The starting design was a 67-residue minibinder against the S-formylglutathione hydrolase FrmB from Eubacteriales. All structures and binding outcomes described here came from computation, and none was measured.

Target sequence: MALIHCSFGSDSLGMTTDIHVILPEVDVKEGEKDVRFPTLYLLHGASDNYSNWIRFTSVERYAAQHGIAVVMPEAGLSFYNNMPMGYNCYDYVAKELLAFTRAMFPLSDKREETFIAGLSMGGYGTMRIALNNPEVFSAAGTFSGAVDLTSMSSTSVGFMDEAQTQFMMERAFGVKDSGSLKGTDADPIHLLEGFRECRECMPRLYQSCGTEDFLYAQNQAFKTAAEKAGLPVHYEEWKGDHNWPFWDVSIQRFFDWLKSEEGIDDGMDSM

Starting binder sequence: MLRVYARFRYRGRPVELEAEADDRVFERYLRFLLRRVTRGRFTITFVESVTGPPDELEEFLERFAEE

The binder's second strand lay alongside the target's N-terminal strand, with backbone hydrogen bonds from binder E16, E18, E20 and D22 to target S7, H5, L3 and M1, respectively. Binder F8, Y10 and V15 gathered around target M104 and its neighbours. From the binder's first helix, Y29 and F32 covered target F105 and P106. Charged residues lined the margins, where binder R13 and R35 formed salt bridges with target D11 and D34.

## Step 1: The helix face

The mutations Y29→L, F32→Y and R36→K were together predicted to weaken binding. Binder Y29 had spanned target I4, L23, F105 and P106 and hydrogen-bonded to the backbone of M104. Leucine, shorter and without a hydroxyl, reached only I4 and F105. Binder Y32 added a hydrogen bond to target R36, and K36 formed a salt bridge with target D34, although binder R35 lost its own. The reduced coverage at position 29 may have outweighed these polar gains.

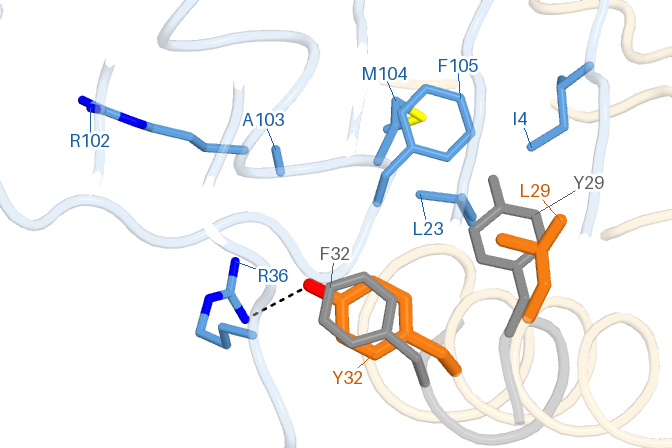
Binder Y29→L and F32→Y near target I4, L23, R36 and F105, with old side chains in gray, new ones in orange and target residues in blue. The close-ups each come from a single predicted structure, whose polar contacts are dashed; the text follows the consensus of the predictions, so the two can differ.

## Step 2: Strand, loop and helix

Predicted affinity fell sharply with V15→E, D22→I, Y29→M and F32→L. The variant could not be placed reliably, so its contacts were unknown. Binder V15 had nestled among target F8, F100 and M104, a poor setting for a carboxylate, and both aromatic rings over target F105 and P106 were gone. Either change could have been costly.

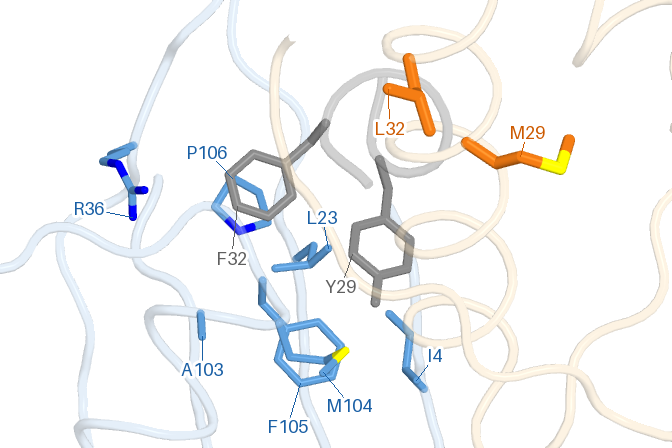
Binder Y29→M and F32→L, laid onto the earlier design's pose, near target I4, L23, F105 and P106.

## Step 3: Positions 13, 17, 35 and 42

The combination of R13→L, L17→K, R35→K and F42→H was expected to reduce affinity greatly. No dependable binding geometry emerged. Leucine at binder position 13 could not keep the salt bridge to target D11, and lysine put a charge where binder L17 had touched the nonpolar target residues I4 and C6. Both were plausible liabilities, though neither was tested alone.

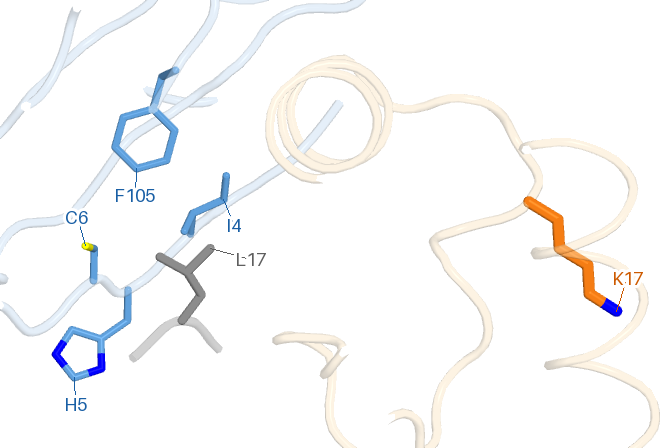
Binder L17→K, laid onto the earlier design's pose, beside target I4, C6 and F105.

## Step 4: Positions 13, 17, 25 and 32

R13→H, L17→F, V25→L and F32→Y were predicted to be strongly deleterious as a set. With the placement again uncertain, only the old contacts offered clues. Histidine, usually uncharged, was a doubtful partner for target D11. The other mutations enlarged binder side chains that already met the target, at I4 and C6, at M1 and A2, and at F105 and P106, so they may have crowded the interface.

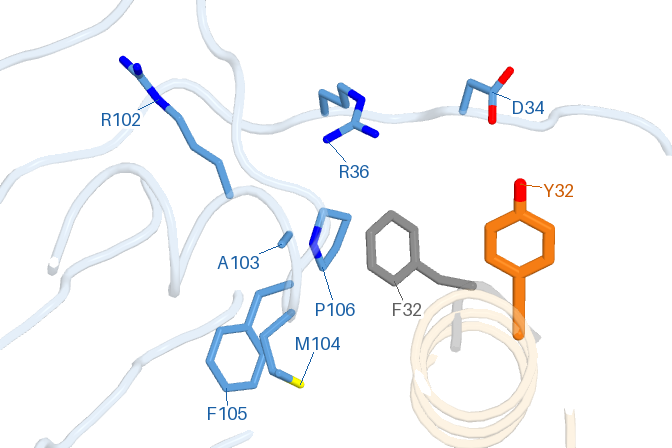
Binder F32→Y with target R36, M104, F105 and P106.

## Step 5: Position 17

On its own, L17→Q was predicted to diminish binding. Glutamine retained the contacts with target I4 and C6 and also reached F105, while binder F32 gained target M104. However, binder Y29 lost its hydrogen bond to the M104 backbone. That loss, or the cost of partly burying an amide, could have explained the decline. The starting design remained the running best.

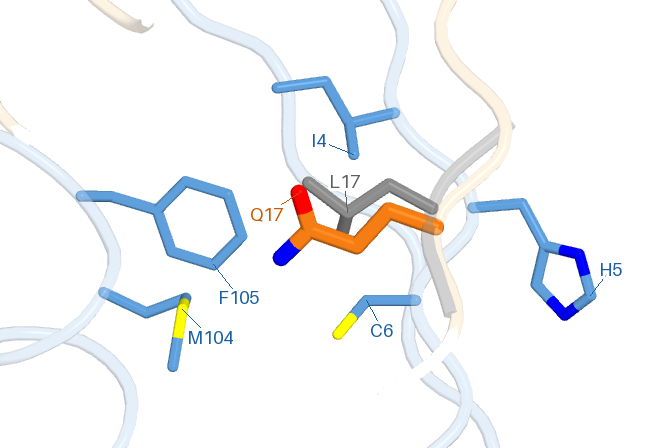
Binder L17→Q beside target I4, C6 and F105.

## Step 6: Positions 16, 25 and 41

With E16→L, V25→D and R41→K, predicted affinity fell. Binder position 16 kept its backbone bond to target S7, and position 41 had no lasting contact before or after. The clearest change was at binder position 25, where valine had touched target M1, A2 and E25 but aspartate held none of them, perhaps because E25 repelled it. Binder R35 also lost its hydrogen bond to the backbone of target K33.

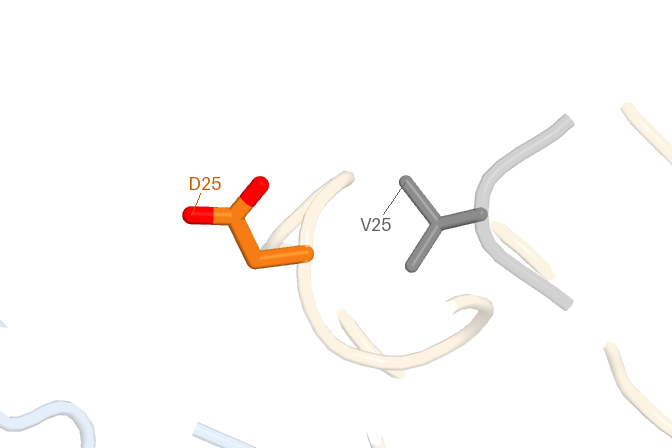
Binder V25→D, with the old binder laid onto the new pose and no target residue close enough to be drawn.

## Step 7: Positions 19, 25 and 28

The mutations A19→V, V25→T and R28→V were expected to enhance affinity. Threonine, similar in shape to valine, stayed against target M1 and A2 and added a hydrogen bond to the M1 backbone. Binder V19 offered target I4 a larger nonpolar surface than alanine had, although binder L17 lost touch with I4. At binder position 28, the contact moved from target V28 to target V26. The benefit could not be assigned to any one mutation, and all three entered the running best.

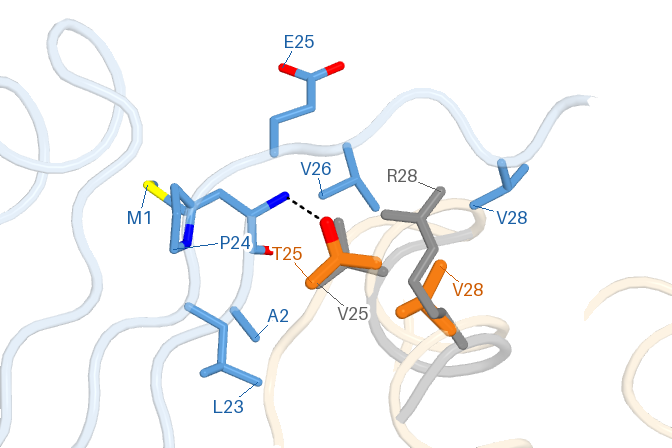
Binder V25→T and R28→V near target M1, A2, V26 and V28.

## Step 8: The charged margins

R13→K, E16→I, D22→S and R36→Q were jointly predicted to boost binding. Binder D22 had sat near target E25, and binder R36 near target R36, each facing a like charge. Serine kept the bonds to target M1 and added a hydrogen bond to E25, while glutamine bonded to the backbone of target A103. Binder K13 preserved the salt bridge with target D11, and binder I16 the backbone bond to target S7.

Exchanging repulsion for hydrogen bonds was a likely source of the gain, which came despite binder Y10 losing contact with target M104. All four mutations were carried forward.

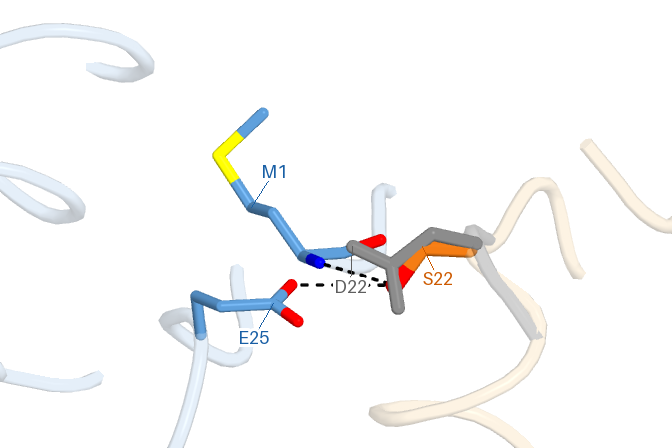
Binder D22→S beside target M1 and E25.

## Step 9: Position 17

Introduced alone into the new running best, L17→Q was predicted to strengthen binding, and it was kept. Leucine in this background had touched target C6 and F105. Glutamine reached I4 as well, and binder Y10 regained target M104. Unlike in step 5, binder Y29 held on to its hydrogen bond. The intervening mutations may have shifted the fit enough to accommodate the longer side chain, so that the same substitution had opposite predicted effects in the two settings.

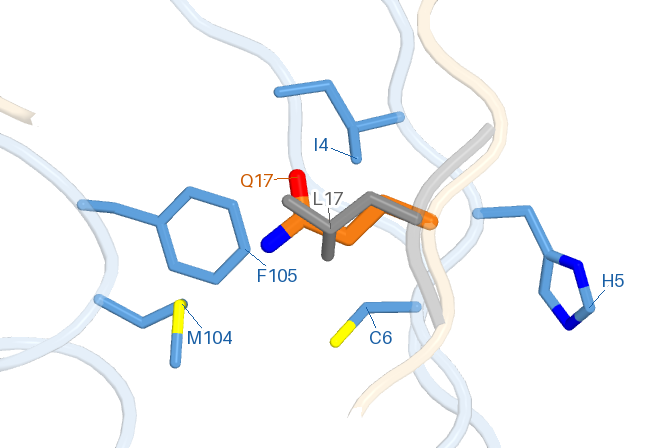
Binder L17→Q among target I4, C6, M104 and F105.

## Step 10: Positions 17, 32 and 33

Predicted affinity fell steeply on introducing Q17→N, F32→N and L33→K. Asparagine at binder position 17 touched the same residues as glutamine. Binder F32, however, had covered target A103 through P106, and N32 met only P106. Binder K33 gained a hydrogen bond to the backbone of target M104, but binder F8 and Y10 lost contact with that methionine, and binder R24 lost its salt bridge to target E25. Stripping nonpolar cover from this patch probably did much of the damage.

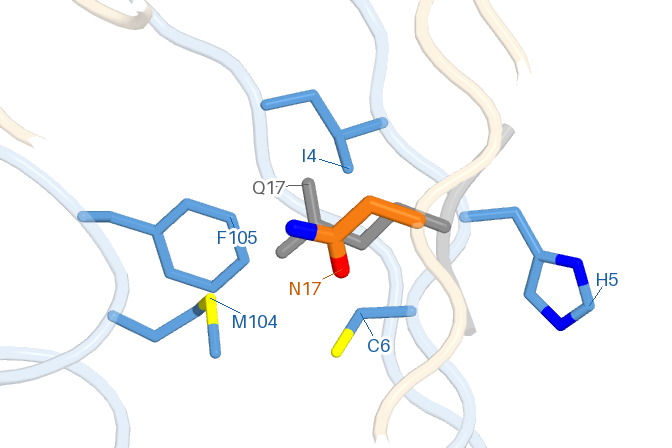
Binder Q17→N beside target I4, C6 and F105.

## Step 11: Position 19

V19→I was predicted to be neutral. Both side chains rested against target I4, and the extra carbon found no new partner. A salt bridge appeared between binder R39 and target D34 without an evident benefit, and valine stayed in the running best.

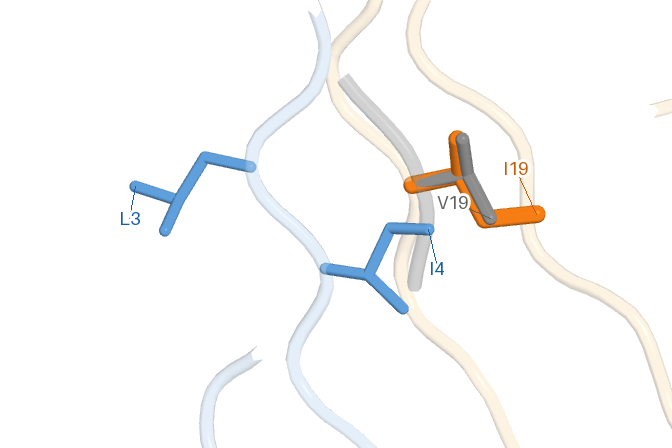
Binder V19→I next to target L3 and I4.

## Step 12: Positions 20, 21, 24 and 55

E20→L, A21→T, R24→K and D55→E left predicted affinity essentially unchanged and were not retained. Binder L20 kept the backbone bond to target L3, and T21 still touched target A2. Lysine at binder position 24 traded a salt bridge with target E25 for one with D27, while position 55 stayed out of the interface. The interactions had largely been preserved or exchanged for similar ones.

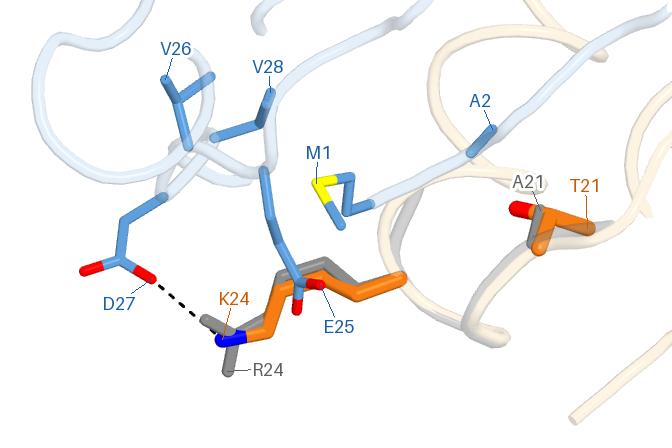
Binder R24→K and A21→T near target A2, E25 and D27.

## Step 13: Positions 10, 25, 32 and 33

Together, Y10→F, T25→L, F32→T and L33→Y were expected to reduce affinity severely. Binder F10 kept the tyrosine's contacts, and Y33 found no stable partner. Binder L25 reached target F37 but could not make threonine's hydrogen bonds to target M1 and E25. Nearby, binder S22 lost a bond to M1, and binder R24 its salt bridge. Binder T32 touched only target F105. The variant thus appeared to suffer at both the polar end of the interface and the nonpolar patch.

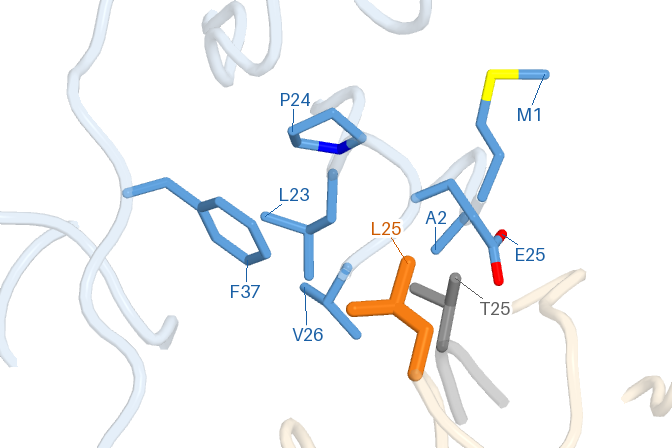
Binder T25→L near target M1, A2, L23, E25 and F37.

## Step 14: Position 24

The single mutation R24→N made little difference to predicted affinity and was not adopted. Asparagine gave up the salt bridge with target E25 but still touched target V28. Binder E27, V28 and R31 picked up contacts with target V28, G31 and E32, respectively. Either these compensated, or the salt bridge had contributed little.

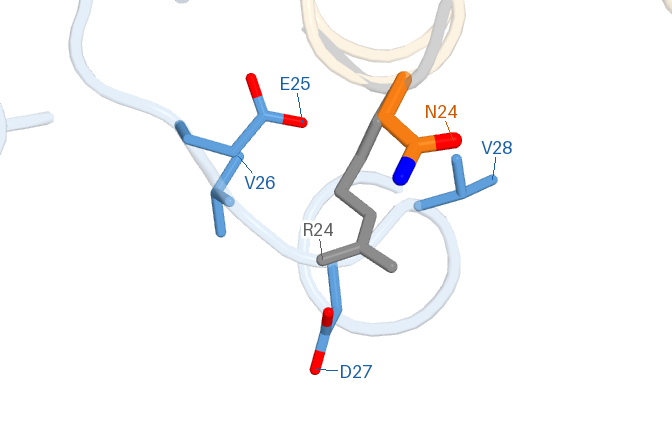
Binder R24→N beside target E25, D27 and V28.

## Step 15: Position 11

R11→Q was predicted to be neutral, and the running best kept its arginine. Neither side chain at this binder loop position engaged the target consistently, which fitted the lack of effect.

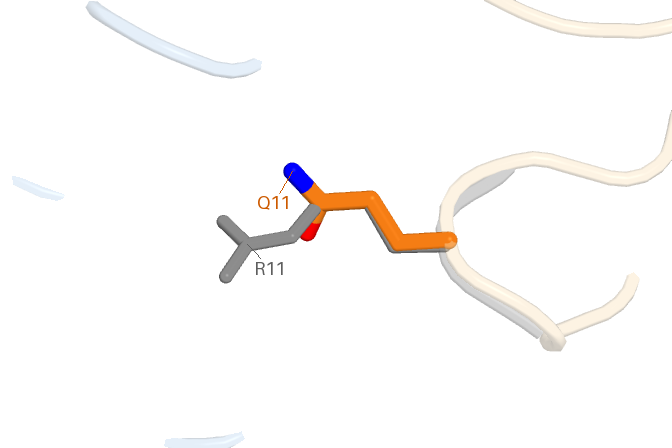
Binder R11→Q, with no target residue near enough to be drawn.

## The resulting design

The best design overall came from step 9 and carried R13→K, E16→I, L17→Q, A19→V, D22→S, V25→T, R28→V and R36→Q. Its interface was modelled with confidence, and its predicted binding was far stronger than that of the starting design.

Final binder sequence: MLRVYARFRYRGKPVIQEVEASDRTFEVYLRFLLRQVTRGRFTITFVESVTGPPDELEEFLERFAEE

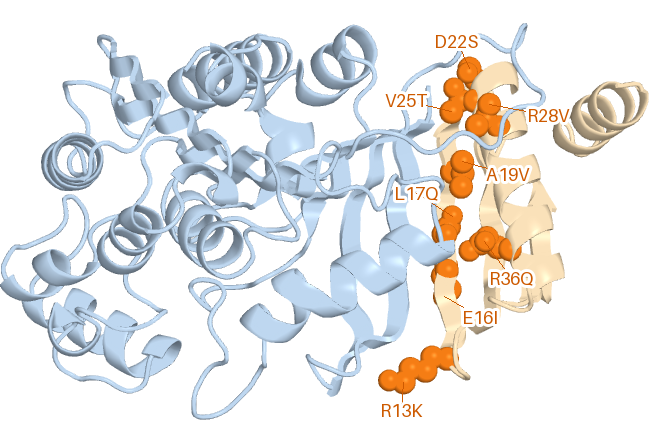
The whole final complex, with the target in pale blue, the binder in pale orange and side chains that differ from the start as orange spheres.

## What the predictions favored

The favored binder paired its backbone with target M1 through S7, using positions 16, 18, 20 and 22, and covered the nonpolar patch around target M104, F105 and P106 with F8, Y10, V15, Y29 and F32. Every variant that replaced Y29 or F32 was predicted to bind more weakly, although neither was changed alone. Valine or isoleucine served at binder position 19, whereas glutamine at 17 helped only after other positions had changed.

At the margins, the predictions favored small hydroxyl side chains at binder positions 22 and 25, valine at 28, a neutral hydrogen-bonding residue at 36, and a positive charge at 13 facing target D11. Binder positions 11 and 24 tolerated substitution. The features to avoid, inferred mostly from combined mutations, were like charges beside target E25 or R36, charges at binder positions 15 and 17, leucine at 25, and smaller replacements for the aromatic rings at 29 and 32.